Side Chains at the Interface Between a Nanobody and an Hpt Domain

The starting design is a 122-residue nanobody that sits against a largely helical, acidic face of an Hpt domain-containing protein from Alphaproteobacteria. None of these binders has been made or tested; all structures and binding effects are computed.

Target sequence: MEVRANMQVSLDSAKYKLVEEHLARLKDEFRKNLDERILKIETCWIAAKDPELAENALAVVIHEVHRLAGTAASFGFHAIGEEAAQLDARLQSALQQSFSWSMFEEFDSKIEYLLDLLEAELP

Starting nanobody: QVQLQESGGGLVQAGGSLRLSCAAAGRTRFLQAMGWFRQAPGKEREFVGTMDLIDGSTYYADSVKGRFIISRDNAKNTVYLQMNSLKPEDTAVYYCAASFNPVLTERSVSYWGQGTQVTVSS

Co-folded model of the target and the binder:
Amino acid sequence: MEVRANMQVSLDSAKYKLVEEHLARLKDEFRKNLDERILKIETCWIAAKDPELAENALAVVIHEVHRLAGTAASFGFHAIGEEAAQLDARLQSALQQSFSWSMFEEFDSKIEYLLDLLEAELP
Amino acid sequence: QVQLQESGGGLVQAGGSLRLSCAAAGRTRFLQAMGWFRQAPGKEREFVGTMDLIDGSTYYADSVKGRFIISRDNAKNTVYLQMNSLKPEDTAVYYCAASFNPVLTERSVSYWGQGTQVTVSS
């Protein structure tokens, strides 16, 4: 009984350590190109405010937000995943409507917050 | 987002000196260049000078070379423009500019300041 209990505690501890190591590797993988992703989102969001560049630049931002919404939680970044998912849903909804400059202002604080969350995860 | 705030503009006699400051705040981590442009009334905005934020090297327009000096205070994320031997033709609104590109051109600027007026009286 005591030997079985000590073995079960030892197996649970080893299992927990393997999960922690796997999660750490996933987080490192997510961080590998994080600076490039942050810069891409920021530069394209700036460009999206220029009517001449807006269509292509906005498409890049939407794509990157959508990718974060789909993947960040799997890498262990739940706050990023939640914010990206909410923002993705709002952006998809807004694309199906007539668009105005006031829409960019509404999203600006949300994009900046997402960028702040991402920057906080840089090494 | 990066916010740029210029200060130090004003009225000065020809031959005098003035020092402009540009404080950068926000997501400054990825900036590679900061510098200065100016726009005189009725003219297009023109390049004045730039600093590479990685190695500290500077480059100037021919019209100001030898008279203007760019320096920085990394502790405050602040770039300075020391303007010496000022001439009436230096009269302009001076704009701080920041870029994610090490080569600072009007096209590569990501963030502009609001501008500060410099007036050089003869």

Numbering is sequential along each chain and follows no antibody scheme. In the binder's CDR1 loop, Arg27 reaches a cluster of target carboxylates, Arg29 lies by the target's C-terminus, and Phe30 rests on a helix. Phe100 and Tyr111 of CDR3 meet that helix farther along, while the backbone of framework residue Gln1 hydrogen-bonds to target Glu42 and Glu112.

The first candidate, R29K, is likely a setback. Arg29 lies against target Leu122 and hydrogen-bonds to the backbone of Pro123, whereas lysine only grazes Leu122. Binder Arg27 also loses a hydrogen bond to the backbone of target Glu112. Lysine keeps the charge, so arginine's reach and broad guanidinium group probably matter.

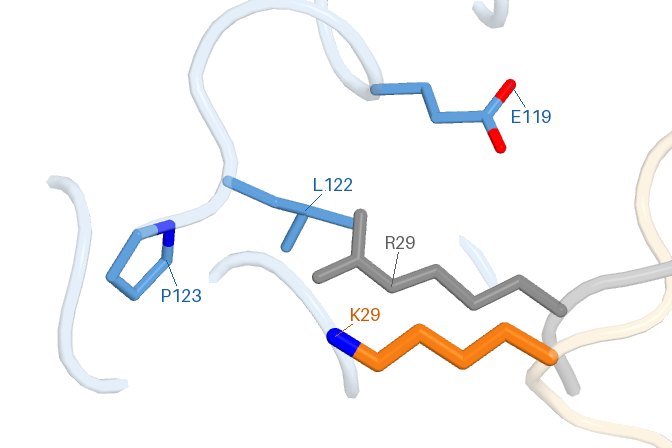
R29K beside target Glu119, Leu122 and Pro123, with the old side chain gray, the new one orange and target residues blue. Each close-up shows one of several predicted models, with close polar atoms joined by dashes; the text follows the consensus of the predictions, so the two can differ.

The next candidate combines R27F, R29W, F30Y and Y111W: predicted binding worsens sharply. No reliable bound arrangement emerges. Removing two arginines from an acidic interface is a plausible cause, but the four effects cannot be separated.

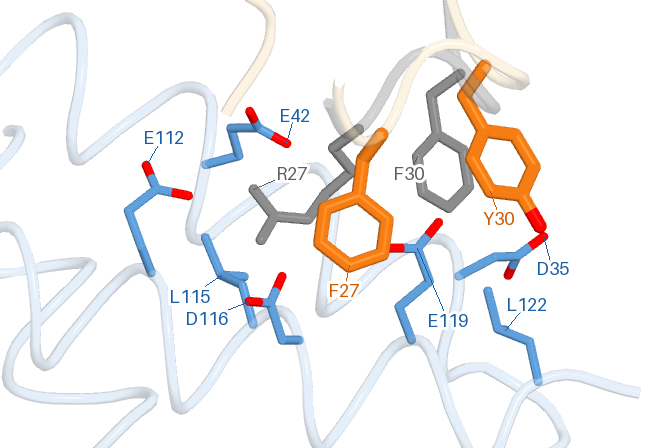
F30Y and R27F overlaid on the earlier pose, with target residues including Asp35, Glu42 and Glu112.

Carrying F30Q, the binder is expected to hold the target more weakly than the starting design does. Phe30 packs against target Asp35, Ile38 and Leu39; with glutamine, the binder's placement becomes uncertain. A flexible amide probably covers the two hydrophobic side chains less well than a ring.

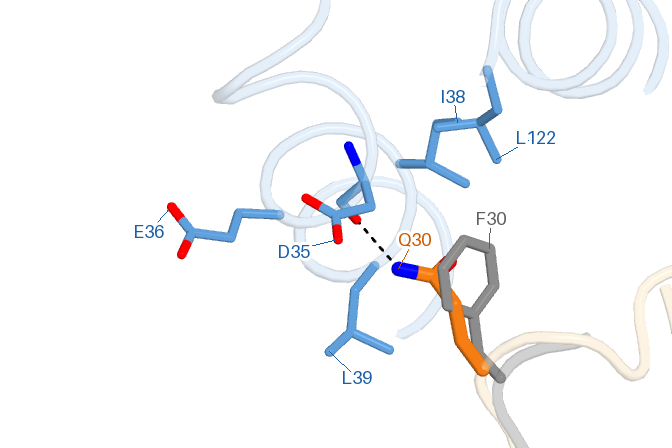
F30Q with target Asp35, Ile38 and Leu39.

If F30Y is introduced instead, binding is predicted to improve. Tyrosine keeps the ring's packing and adds a hydrogen bond to target Asp35, which also gains a salt bridge with binder Arg29. These gains apparently outweigh Arg27's loss of packing against target Glu119 and of its bond to the Glu112 backbone. F30Y is carried forward in the best design so far.

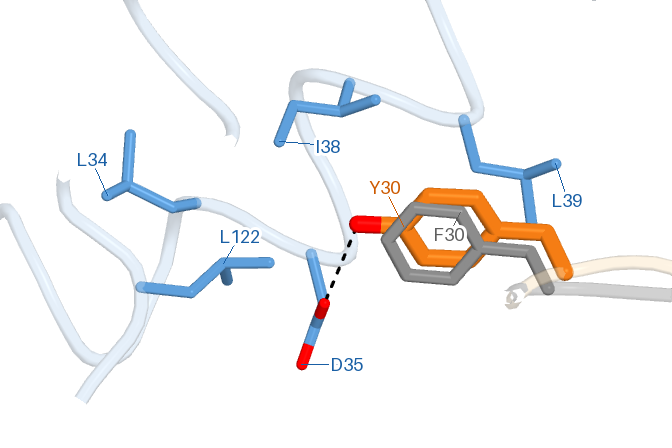
F30Y with target Leu34, Asp35, Ile38 and Leu39.

Y30V, made in that design, is likely a major setback. The model no longer settles on a binding position. Valine is hydrophobic, but probably too short to cover target Ile38 and Leu39, and it has no hydroxyl to offer Asp35.

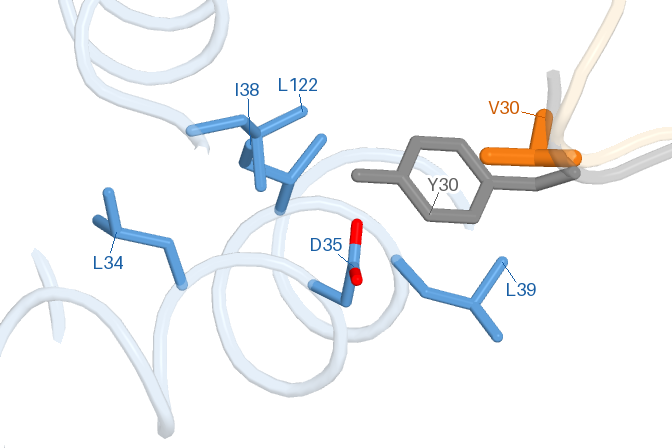
Y30V overlaid on the earlier pose, with target Asp35, Ile38 and Leu39.

Next come L31I, D52N, S99T and S110A together: predicted binding improves. Binder positions 31, 52 and 99 make no lasting target contact before or after, and position 110 only brushes target Ile46 in either form. Their contacts do not explain the gain, and no single substitution can be credited. All four join F30Y in the best design so far.

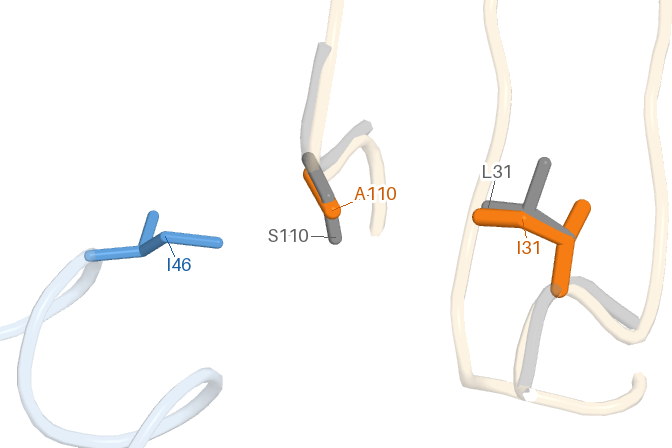
S110A and L31I, shown with target Ile46.

Carrying R27N, the binder forms a far weaker modelled interaction than the best design so far. In that design, Arg27 makes salt bridges with target Glu42, Glu112, Asp116 and Glu119, lies against Leu115, and again bonds to the Glu112 backbone. Short, neutral asparagine cannot form salt bridges, which may be why no dependable complex emerges.

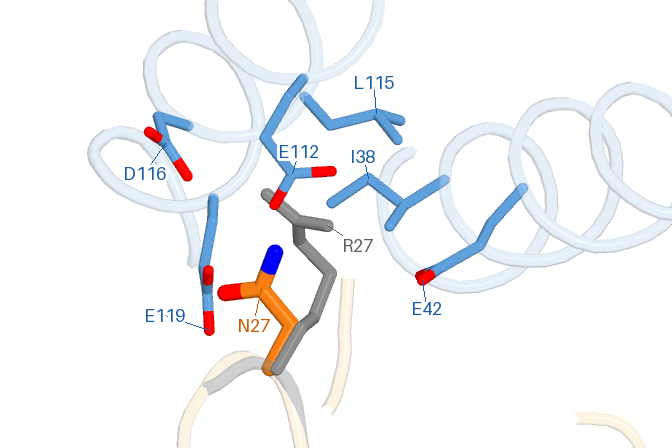
R27N overlaid on the earlier pose, with target Glu42, Glu112, Asp116 and Glu119.

If R27S, Y30D, F100M and Y111Q are introduced together, binding is expected to weaken greatly. Beforehand, Phe100 covers target Leu39, Glu42, Thr43 and Ile46, while Tyr111 hydrogen-bonds to Glu42 and leans on Ile46. The candidate gives up three rings and an arginine and cannot be placed with confidence, so each substitution's share is unknown.

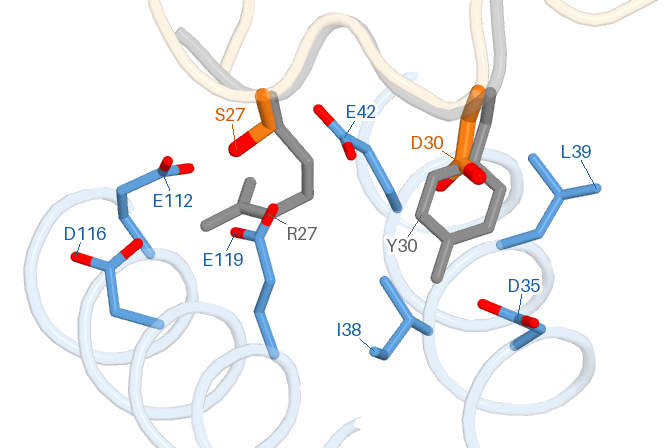
R27S and Y30D overlaid on the earlier pose, with target residues including Asp35, Glu42 and Glu112.

R27M is likely a severe setback. Methionine could mimic the stretch of arginine that lies against target Leu115, yet the binder's position becomes unresolved. Taken with R27N, this suggests that the acidic cluster needs a positive partner, and that neither polarity nor length alone suffices.

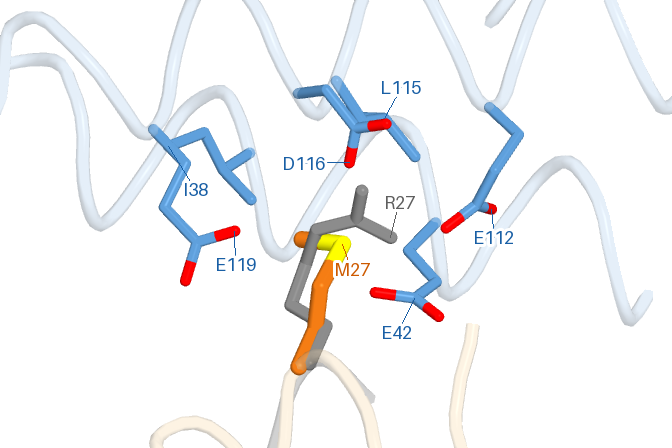
R27M overlaid on the earlier pose, with target Glu42, Glu112, Leu115 and Asp116.

For Y111K, the predicted consequence is much poorer binding. Tyrosine engages target Glu42 and Ile46, but lysine makes no persistent contact, and binder Phe100 loses its own contact with Ile46. Even beside a glutamate, a positive charge seems a poor replacement for the ring and hydroxyl.

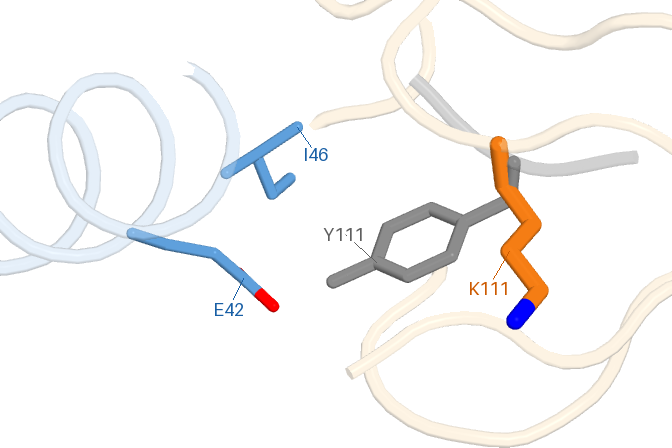
Y111K with target Glu42 and Ile46.

Carrying R29D, the binder is predicted to hold far more weakly than the best design so far. Arg29 pairs with target Asp35 and rests on Leu122; with aspartate, no trustworthy arrangement is found. The shorter, negative side chain probably repels its former salt-bridge partner.

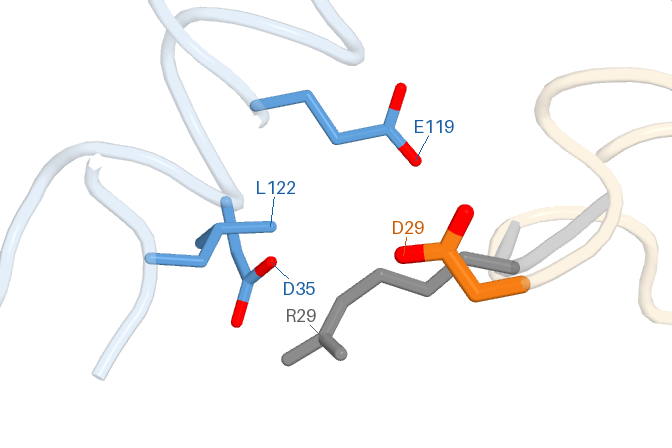
R29D overlaid on the earlier pose, with target Asp35, Glu119 and Leu122.

If Y111W is introduced alone, computed binding falls steeply. The complex is too uncertain to show new contacts. Tryptophan is aromatic but bulkier and lacks the hydroxyl, so it may be unable to bond to target Glu42 while resting on Ile46 as tyrosine does.

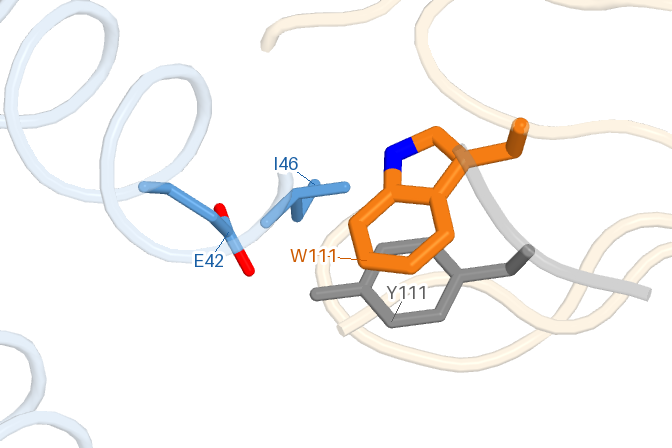
Y111W with target Glu42 and Ile46.

The combination of R29P, Y30N, F100N and Y111K is likely a large step backward. It removes the salt bridge to target Asp35 and the rings that line the helix as far as Ile46, leaving no clear binding position. Y111K is unfavorable alone, but the other effects are not isolated.

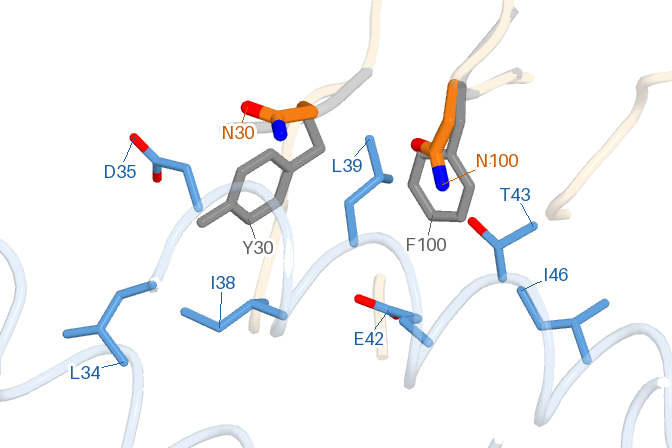
Y30N and F100N overlaid on the earlier pose, with target Asp35, Leu39, Glu42 and Ile46.

With R29E, the predicted result is much weaker binding. Glutamate reaches farther than aspartate, but it likewise cannot replace arginine's salt bridge to target Asp35, and the binder's placement is again doubtful. Charge reversal seems unsuitable at either length.

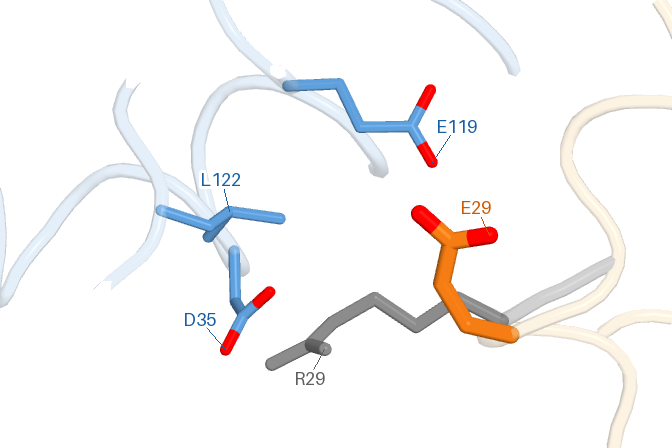
R29E overlaid on the earlier pose, with target Asp35, Glu119 and Leu122.

Carrying R27K, Y30F, F100Y and Y111R, the binder has a far weaker predicted interaction than the best design so far. Three substitutions are conservative, yet no convincing complex emerges. Y30F removes the hydroxyl that bonds to target Asp35, and Y111R resembles the unfavorable Y111K. Both may contribute, while R27K and F100Y cannot be judged separately.

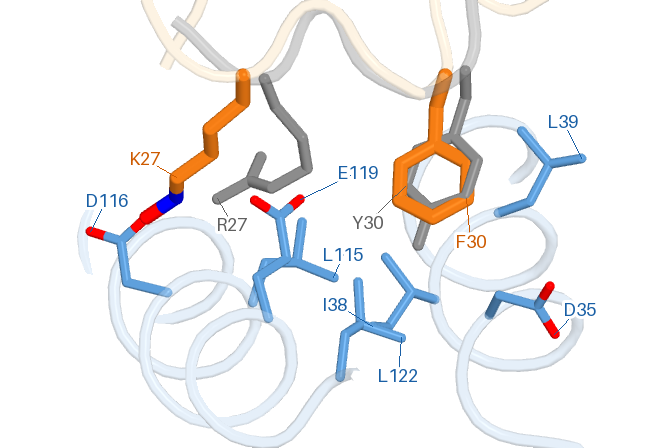
R27K and Y30F with target residues including Asp35, Leu39, Asp116 and Glu119.

The best design overall carries F30Y, L31I, D52N, S99T and S110A. It is predicted to bind far better than the starting design, with moderate confidence in the modelled interface.

Final nanobody: QVQLQESGGGLVQAGGSLRLSCAAAGRTRYIQAMGWFRQAPGKEREFVGTMNLIDGSTYYADSVKGRFIISRDNAKNTVYLQMNSLKPEDTAVYYCAATFNPVLTERSVAYWGQGTQVTVSS

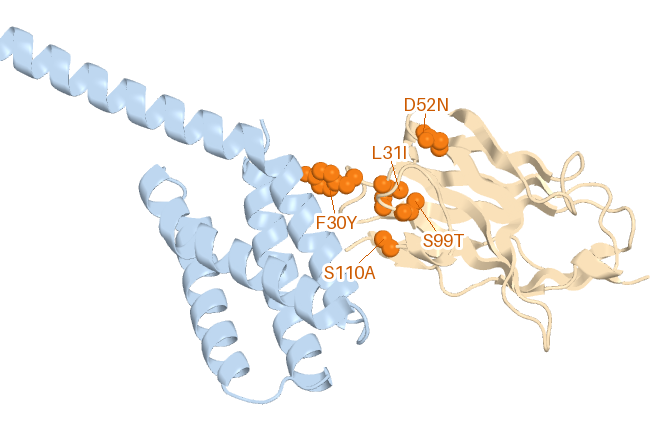
The final complex, with the target pale blue, the binder pale orange and side chains that differ from the start as orange spheres.

Against this target, the predictions favor arginines facing the carboxylates and aromatic rings along the helix. Binder position 27 favors arginine for the target's Glu42, Glu112, Asp116 and Glu119, as does position 29 for Asp35 and Leu122. Tyrosine suits binder positions 30 and 111, where it combines hydrophobic packing with a hydrogen bond to target Asp35 and Glu42, respectively. Binder Phe100 packs between them and Gln1 adds backbone hydrogen bonds, though neither is varied alone. The predictions disfavor neutral residues at 27, acids or even lysine at 29, loss of the ring at 30, and lysine or tryptophan at 111.